# A nanobody against a Knr4/Smi1-like protein

The surface this nanobody covers combines acidic loops with hydrophobic side chains from a loop and neighbouring strands. It belongs to a Knr4/Smi1-like domain-containing protein from Enterobacteriaceae.

Target sequence: MQHIIVDSEIGLTQEDFVELEKKFNWKFPKTFKEFYLNNNGGELADEYADNDFLLSGFIPFKYGSAPIERTYKDLVDDFPELKDFVPFADDQGGNCFLISMRKKDYGKVYIWLMDEKELAFVIDSFDALINEIE

Starting nanobody: EVQLQASGGGLVQAGGSLRLSCAASGSLSRFTTYAWYRQSPGKERELVAKSMKRIIIYADSVKGRFTISNDAAKNTVDLQMNSLKPEDTAVYYCNAETGGRRNRGGEPIDVWGQGTQVTVSS

Co-folded model of the target and the binder:
Amino acid sequence: MQHIIVDSEIGLTQEDFVELEKKFNWKFPKTFKEFYLNNNGGELADEYADNDFLLSGFIPFKYGSAPIERTYKDLVDDFPELKDFVPFADDQGGNCFLISMRKKDYGKVYIWLMDEKELAFVIDSFDALINEIE
Amino acid sequence: EVQLQASGGGLVQAGGSLRLSCAASGSLSRFTTYAWYRQSPGKERELVAKSMKRIIIYADSVKGRFTISNDAAKNTVDLQMNSLKPEDTAVYYCNAETGGRRNRGGEPIDVWGQGTQVTVSS
């Protein structure tokens, strides 16, 4: 896992996650939290650039120029219908991968197409996404 | 250099089928994203179908009726159109885009084909 991610931001603590979840009323799947505790964002290494999702990198929490918290606020300001989705990654075309906080499809992964302004289903879980990249 | 040419359009009655084909003059191996768009007179171009490797998207108006596919043997990107309706009448354009990095002055190279007219009569 760590060898597929380069240039991670400063690491998160368990306490950071507790604060983030409380502040935004988010509850992330265990595998999502474990991934981010080990790798706070970063880019895919070059040998994984030709992955099946065209995923280019993961957005960090708390740190960096555009952390998830800011990306979420900006996205929801423009598109209120996305309020129950959390952005966590980008594709090579500038689109945004989201994880659902909705009760009906909790933890499912979607992509927001920035130019078309459309939401599309990608895969059943964050864990499934990571396993398909490897 | 790659050039795209869309074909397969024509006149068809409602409920009919057409298969559009987008032929490439060069190798498509560097291209990771393929799309079909359409444009009716007086309207803006709209997405019909897009293939981004594992992720395939269809406009709501065509979902379940249209299928995008890649035929490596013919070096084409195809759009199978079933259960056609008069509102599907448009000029259809194909597009392909490389998987290049966009964020460092290296833009993805995208290529557009000439359109092909689809007319669906009632």

At the start, the binder meets this surface mainly through CDR2, with further contacts from CDR1, CDR3 and the framework. Residues are numbered sequentially along each chain, not by an antibody scheme. Each trial mutates the binder and is compared with the running best, initially the starting design. Every structure and binding effect here is computed, not measured.

## 1. Lys53 to Met and Arg54 to Tyr

Binder Lys53 forms a salt bridge with target Asp50, hydrogen-bonds to its backbone and lies against target Asp52 and Leu54. Binder Arg54 touches target Asp52 and Phe53 and pairs with Glu132. The double mutant scores far below the starting design. It has no reliable pose, but the removal of positive charge beside an acidic loop is a plausible cause.

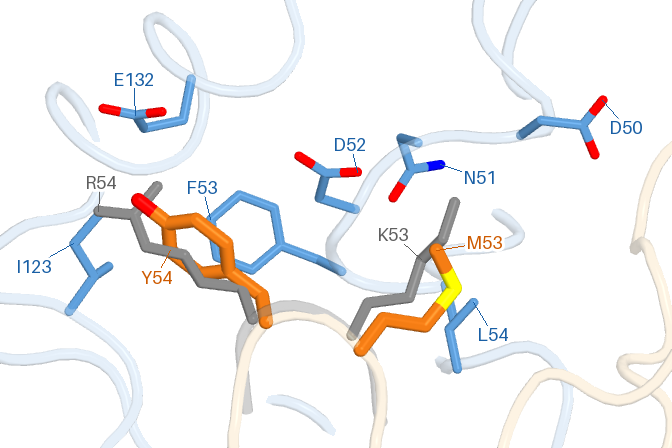
Lys53 to Met and Arg54 to Tyr near target Asp50, Asp52 and Glu132, with old side chains gray, new ones orange and target residues blue. Each close-up shows one of several predicted models, with close polar atoms joined by dashes; the text follows the consensus of the predictions, so the two can differ.

## 2. Lys53 to Phe

Binder Lys53, the partner of target Asp50, now changes alone. The variant is a much poorer predicted binder, and its placement is uncertain. A ring can supply nonpolar contact but no salt bridge, which suggests that the lysine's charge matters.

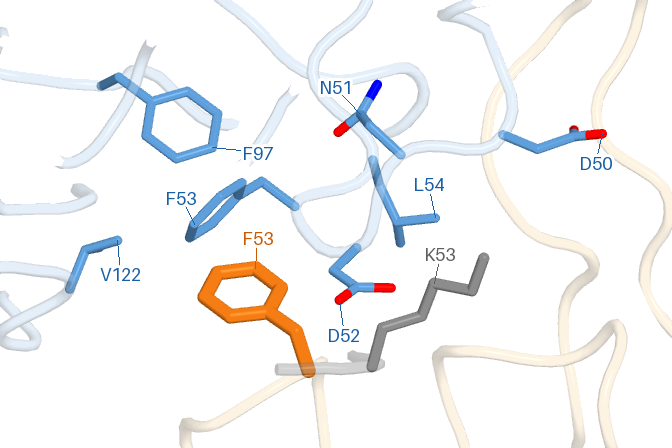
Lys53 to Phe beside target Asp50, Asp52 and Leu54.

## 3. Lys53 to Asp and Ile57 to Val

One mutation reverses the charge facing target Asp50; the other shortens binder Ile57, which rests on target Leu113 and Ala120. Together they underperform badly in silico. No dependable pose emerges. Repulsion between carboxylates is a likely factor, although the valine's share is unknown.

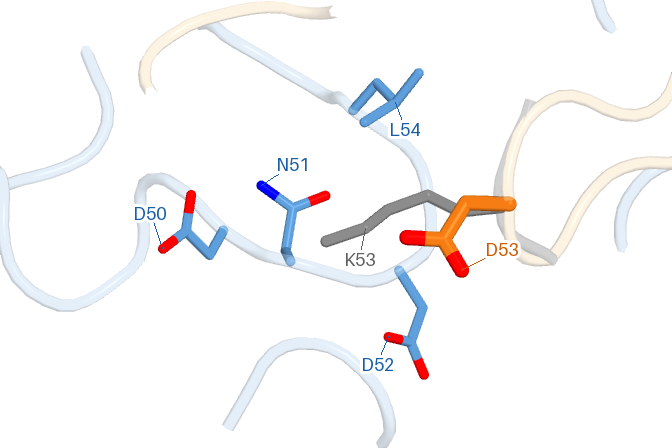
Lys53 to Asp beside target Asp50, Asn51, Asp52 and Leu54.

## 4. Lys50 to Asn and Ile55 to Asp

Binder Lys50 pairs with target Glu116, while binder Ile55 sits among target Phe53, Phe97, Ile111 and Val122. The mutations are predicted to destabilize the complex severely. The binder cannot be placed with confidence. Either losing the salt bridge or bringing a carboxylate into a hydrophobic pocket could be responsible.

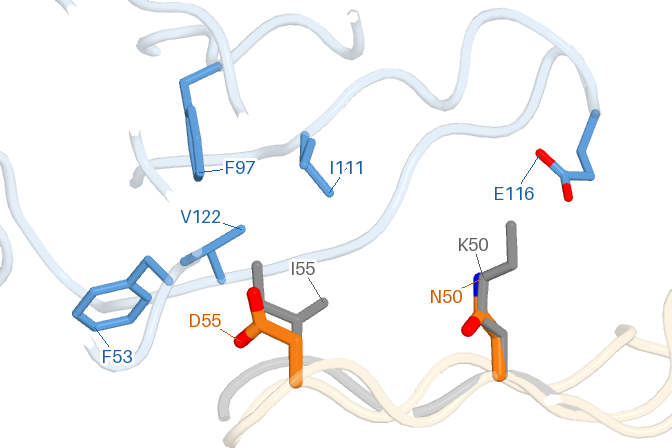
Lys50 to Asn and Ile55 to Asp, laid onto the earlier design's pose, with target Glu116, Phe53, Phe97, Ile111 and Val122.

## 5. Thr32 to Ser and Ile55 to Val

Each mutation removes a methyl group, from binder Thr32 against target Leu54 and from binder Ile55 in the hydrophobic pocket. The pair scores below the starting design. The pose is again unsettled, so looser packing at either site is only a conjecture.

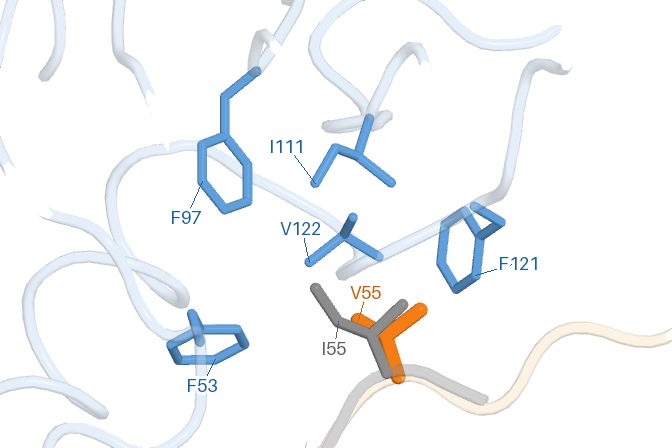
Ile55 to Val among target Phe53, Phe97, Ile111 and Val122.

## 6. Arg54 to Lys and Asn103 to Arg

Binder Arg54 shares a backbone hydrogen bond with target Asp52 and contacts target Phe53 and Glu132; binder Asn103, in CDR3, has no steady partner. This variant outperforms the starting design in silico and becomes the running best.

Lys54 keeps the arginine's contacts and adds a salt bridge to target Asp52. Arg103 lies against target Glu43 and pairs with target Asp90. Nearby, binder Arg104 pairs with target Glu43, and the backbone of binder Gly100 hydrogen-bonds to target Gln92. Better charge complementarity probably helps, but neither mutation can be credited alone.

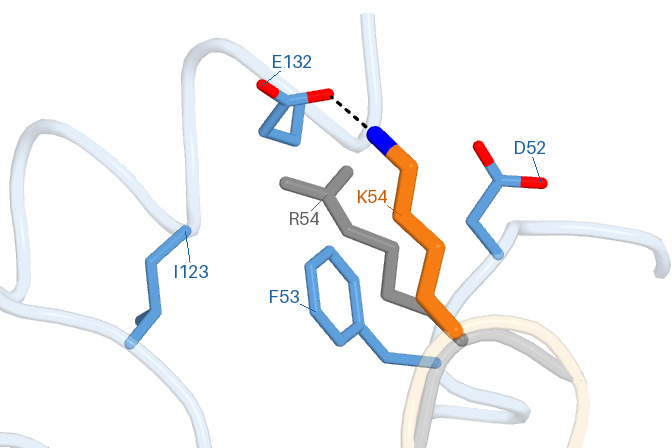
Arg54 to Lys beside target Asp52, Phe53 and Glu132.

## 7. Lys50 to Arg

This mutation preserves the positive charge with which binder Lys50 engages target Glu116. The result is a poorer predicted binder than the running best. Arginine retains the salt bridge, while binder Gly100 loses its bond to target Gln92. These contacts offer no clear explanation.

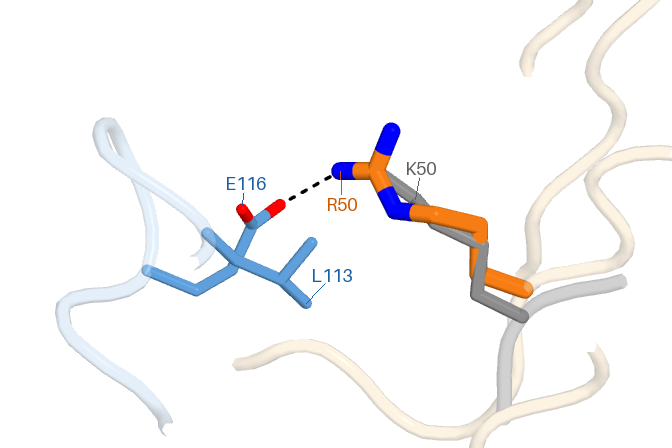
Lys50 to Arg near target Leu113 and Glu116.

## 8. Ile57 to Met

A longer, flexible chain replaces binder Ile57 over target Leu113 and Ala120. The change is predicted to destabilize the complex. Methionine keeps target Leu113 but trades Ala120 for Glu118, perhaps fitting the patch less closely. In the binder's CDR3, Arg103 gains a salt bridge to target Glu43, while Arg101 releases target Asp46 and Gly100 releases target Gln92.

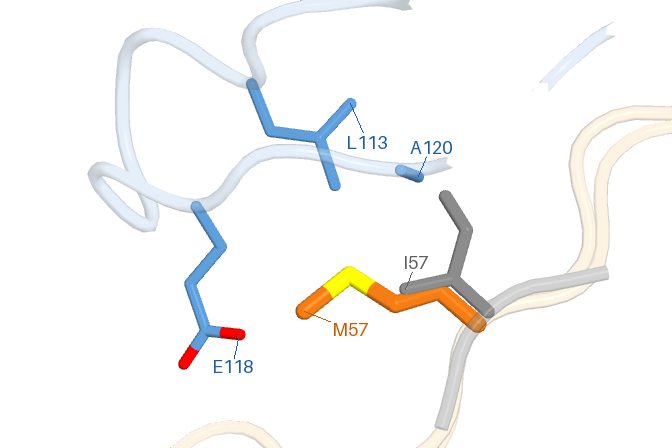
Ile57 to Met beside target Leu113, Glu118 and Ala120.

## 9. Thr32 to Leu and Arg103 to His

Binder Thr32 touches target Leu54, and binder Arg103 contacts target Glu43 and Asp90. In silico, the double mutant underperforms the running best. Both new residues keep those partners, but histidine offers Asp90 a hydrogen bond in place of a salt bridge, and binder Arg104 loses its pairing with target Glu43. Reduced electrostatic attraction may be the cause, though Leu32 could contribute.

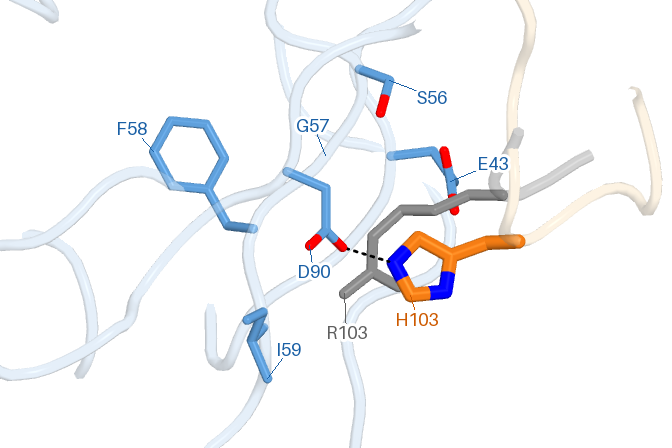
Arg103 to His near target Glu43 and Asp90.

## 10. Phe31 to Asn

Binder Phe31, in CDR1, makes no lasting contact with the target. The variant scores about level with the running best and is not carried forward. Asn31 takes over target Leu54 from binder Thr32, and CDR3 hydrogen bonds to target Gln92 and Leu44 disappear. The gains and losses may be small or may cancel.

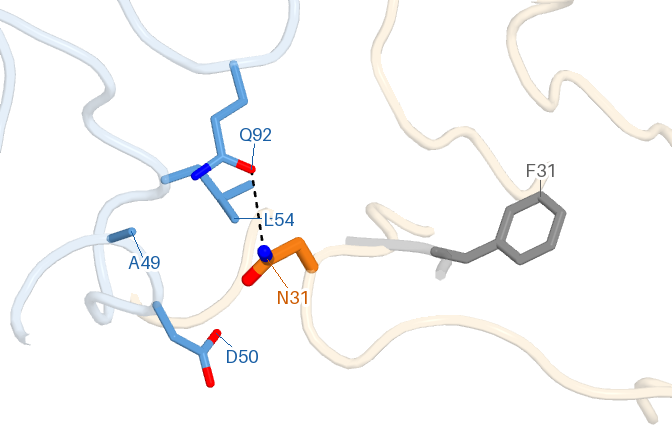
Phe31 to Asn, with the old binder laid onto the new pose, near target Asp50, Leu54 and Gln92.

## 11. Arg30 to Ser

Binder Arg30 also lacks a steady partner in the running best. Predicted binding is essentially unchanged, and arginine stays. Serine makes no regular contact either, consistent with a position that contributes little in this design.

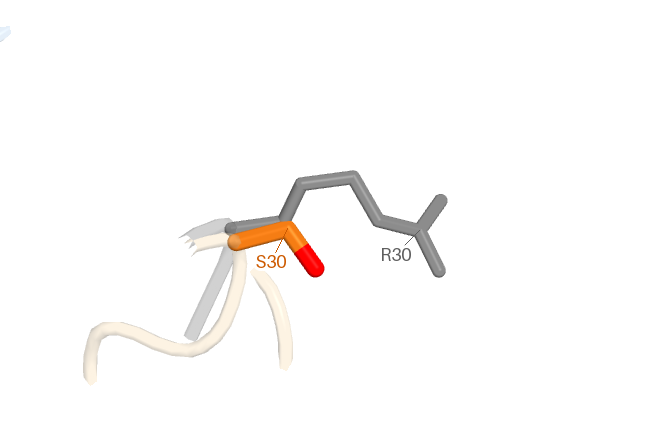
Arg30 to Ser, with no target residue close enough to be drawn.

## 12. Ile57 to Phe

An aromatic ring replaces binder Ile57 against target Leu113 and Ala120. The mutant is a better predicted binder and becomes the running best. Phe57 reaches target Glu118, as methionine does, yet holds both original partners. Broader coverage of this patch probably accounts for the gain, which comes despite the loss of CDR3 hydrogen bonds to target Gln92 and Leu44.

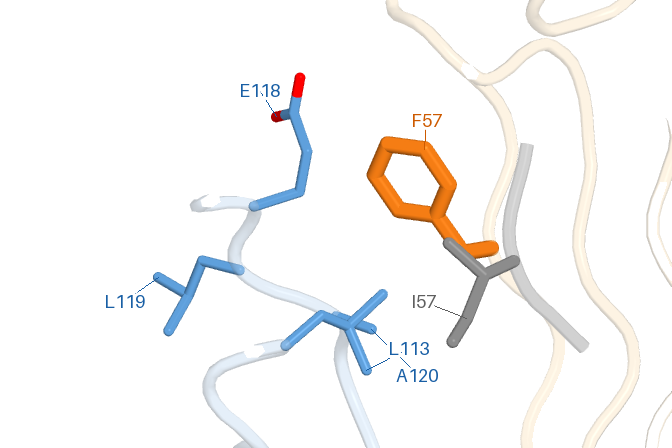
Ile57 to Phe beside target Leu113, Glu118 and Ala120.

## 13. Ile55 to Leu and Arg104 to Tyr

Binder Ile55 occupies the hydrophobic pocket, and binder Arg104 now pairs with target Asp46. Mutating both gives a design that scores far below the running best. Leu55 touches target Phe53 and Val122 but misses Phe97 and Ile111, while Tyr104 only grazes target Asp46. Altered branching in the pocket and the missing salt bridge are both plausible costs.

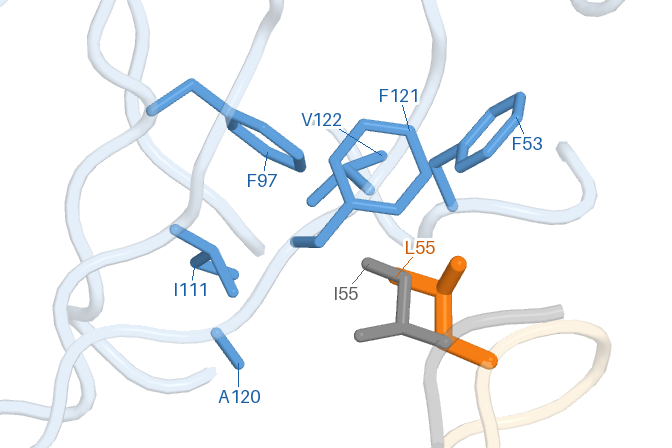
Ile55 to Leu among target Phe53, Phe97, Ile111 and Val122.

## 14. Phe57 to Leu and Gly99 to Asp

Binder Phe57 covers target Leu113, Glu118 and Ala120, whereas binder Gly99 just brushes target Gln92. The combination is predicted to destabilize the complex greatly.

The nanobody shifts: Leu57 exchanges target Ala120 for Glu116, and Asp99 scarcely reaches target Leu54. Binder framework residues Tyr37 and Leu47 leave target Glu116, and binder Asp60 approaches the like charge of target Glu118. Losing the ring, adding an acid to face an acidic surface, or both may drive the change.

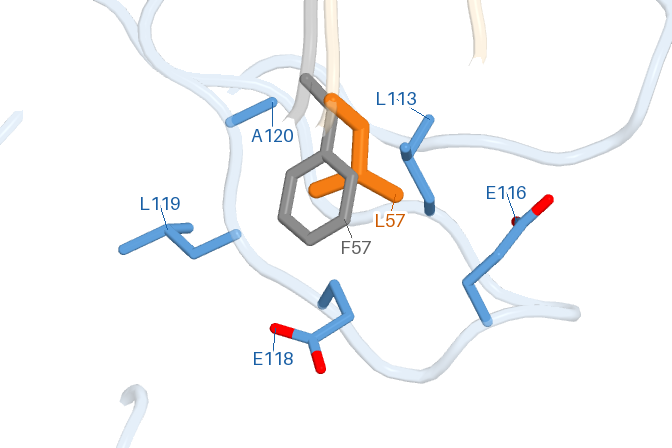
Phe57 to Leu near target Leu113, Glu116, Glu118 and Ala120.

## 15. Phe31 to Asn and Gly99 to Leu

Binder Phe31 has no steady partner, and binder Gly99 has only a glancing contact with target Gln92. The two mutations are predicted to stabilize the complex, and both enter the running best.

Leu99 lies across target Asp91, Gln92 and Gly93. Binder Asn31 and Met52 meet target Leu54 as binder Thr32 leaves it. Because Asn31 alone makes little difference in trial 10, the leucine's added packing is the likelier cause, although that comparison involves an earlier design.

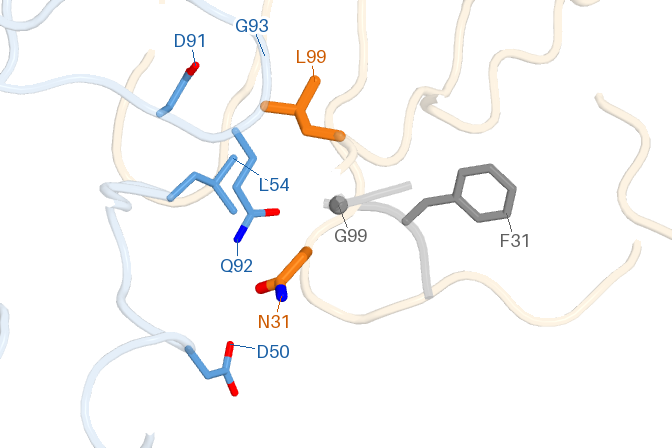
Gly99 to Leu and Phe31 to Asn with target Leu54, Asp91, Gln92 and Gly93.

## 16. Ile55 to Met and Phe57 to Tyr

Binder Ile55 sits in the pocket around target Phe97, and binder Phe57 spans target Leu113, Glu118 and Ala120. This variant underperforms by a wide margin in silico.

Met55 retains all the pocket partners. Tyr57 hydrogen-bonds to target Glu118 but loses Ala120, while binder Met52 and Lys54 part from target Leu54 and Phe53, respectively. Methionine's flexibility or the added hydroxyl may disturb the seating of CDR2; the trial cannot separate them.

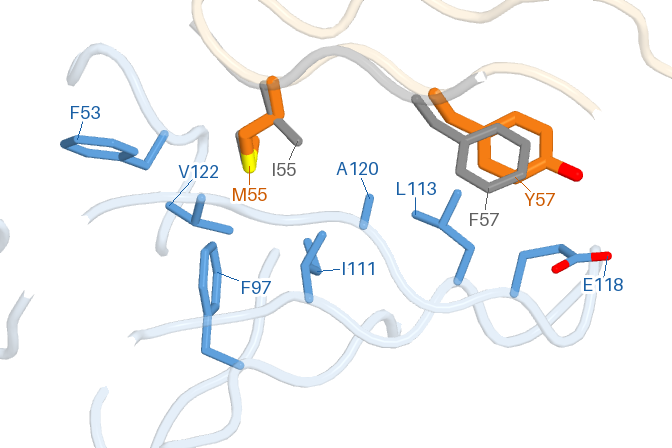
Ile55 to Met and Phe57 to Tyr with target Phe53, Phe97, Leu113, Glu118 and Ala120.

## The resulting design

The overall best comes from trial 15 and carries Phe31 to Asn, Arg54 to Lys, Ile57 to Phe, Gly99 to Leu and Asn103 to Arg. It is a far better predicted binder than the start, with a confidently modelled interface. In this complex, binder Arg103 pairs with target Glu43 and Asp46, and binder Arg30 now pairs with target Asp50.

Final sequence: EVQLQASGGGLVQAGGSLRLSCAASGSLSRNTTYAWYRQSPGKERELVAKSMKKIIFYADSVKGRFTISNDAAKNTVDLQMNSLKPEDTAVYYCNAETLGRRRRGGEPIDVWGQGTQVTVSS

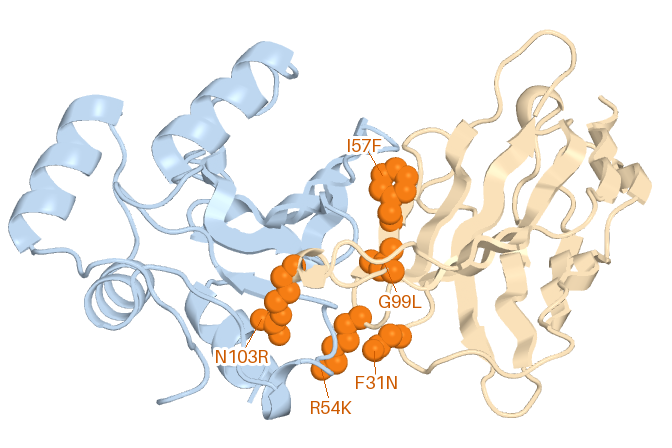
The whole final complex, with the target pale blue, the binder pale orange and side chains that differ from the start as orange spheres.

## What this target wants from a binder

The predictions favor a closely fitted hydrophobic centre bordered by positive charge, mostly supplied by CDR2. Binder position 55 suits isoleucine, which contacts target Phe53, Phe97, Ile111 and Val122. Designs with Asp, Val, Leu or Met there all score lower, though each carries a second mutation. Binder position 57 suits phenylalanine, which reaches target Glu118 while keeping Leu113 and Ala120; Met, Leu and Tyr all give up Ala120.

Around this centre, the predictions favor binder Lys53 against target Asp50, and binder Lys50, in preference to arginine, against target Glu116. Binder Lys54 and Arg103 are supported as a pair, and binder Leu99 probably adds useful packing around target Gln92. Binder positions 30 and 31 appear more tolerant.

The changes to avoid, on this computed evidence, are removing the positive charges at the heart of the interface, introducing acids opposite this surface, and assuming that a similar side chain will fit equally well.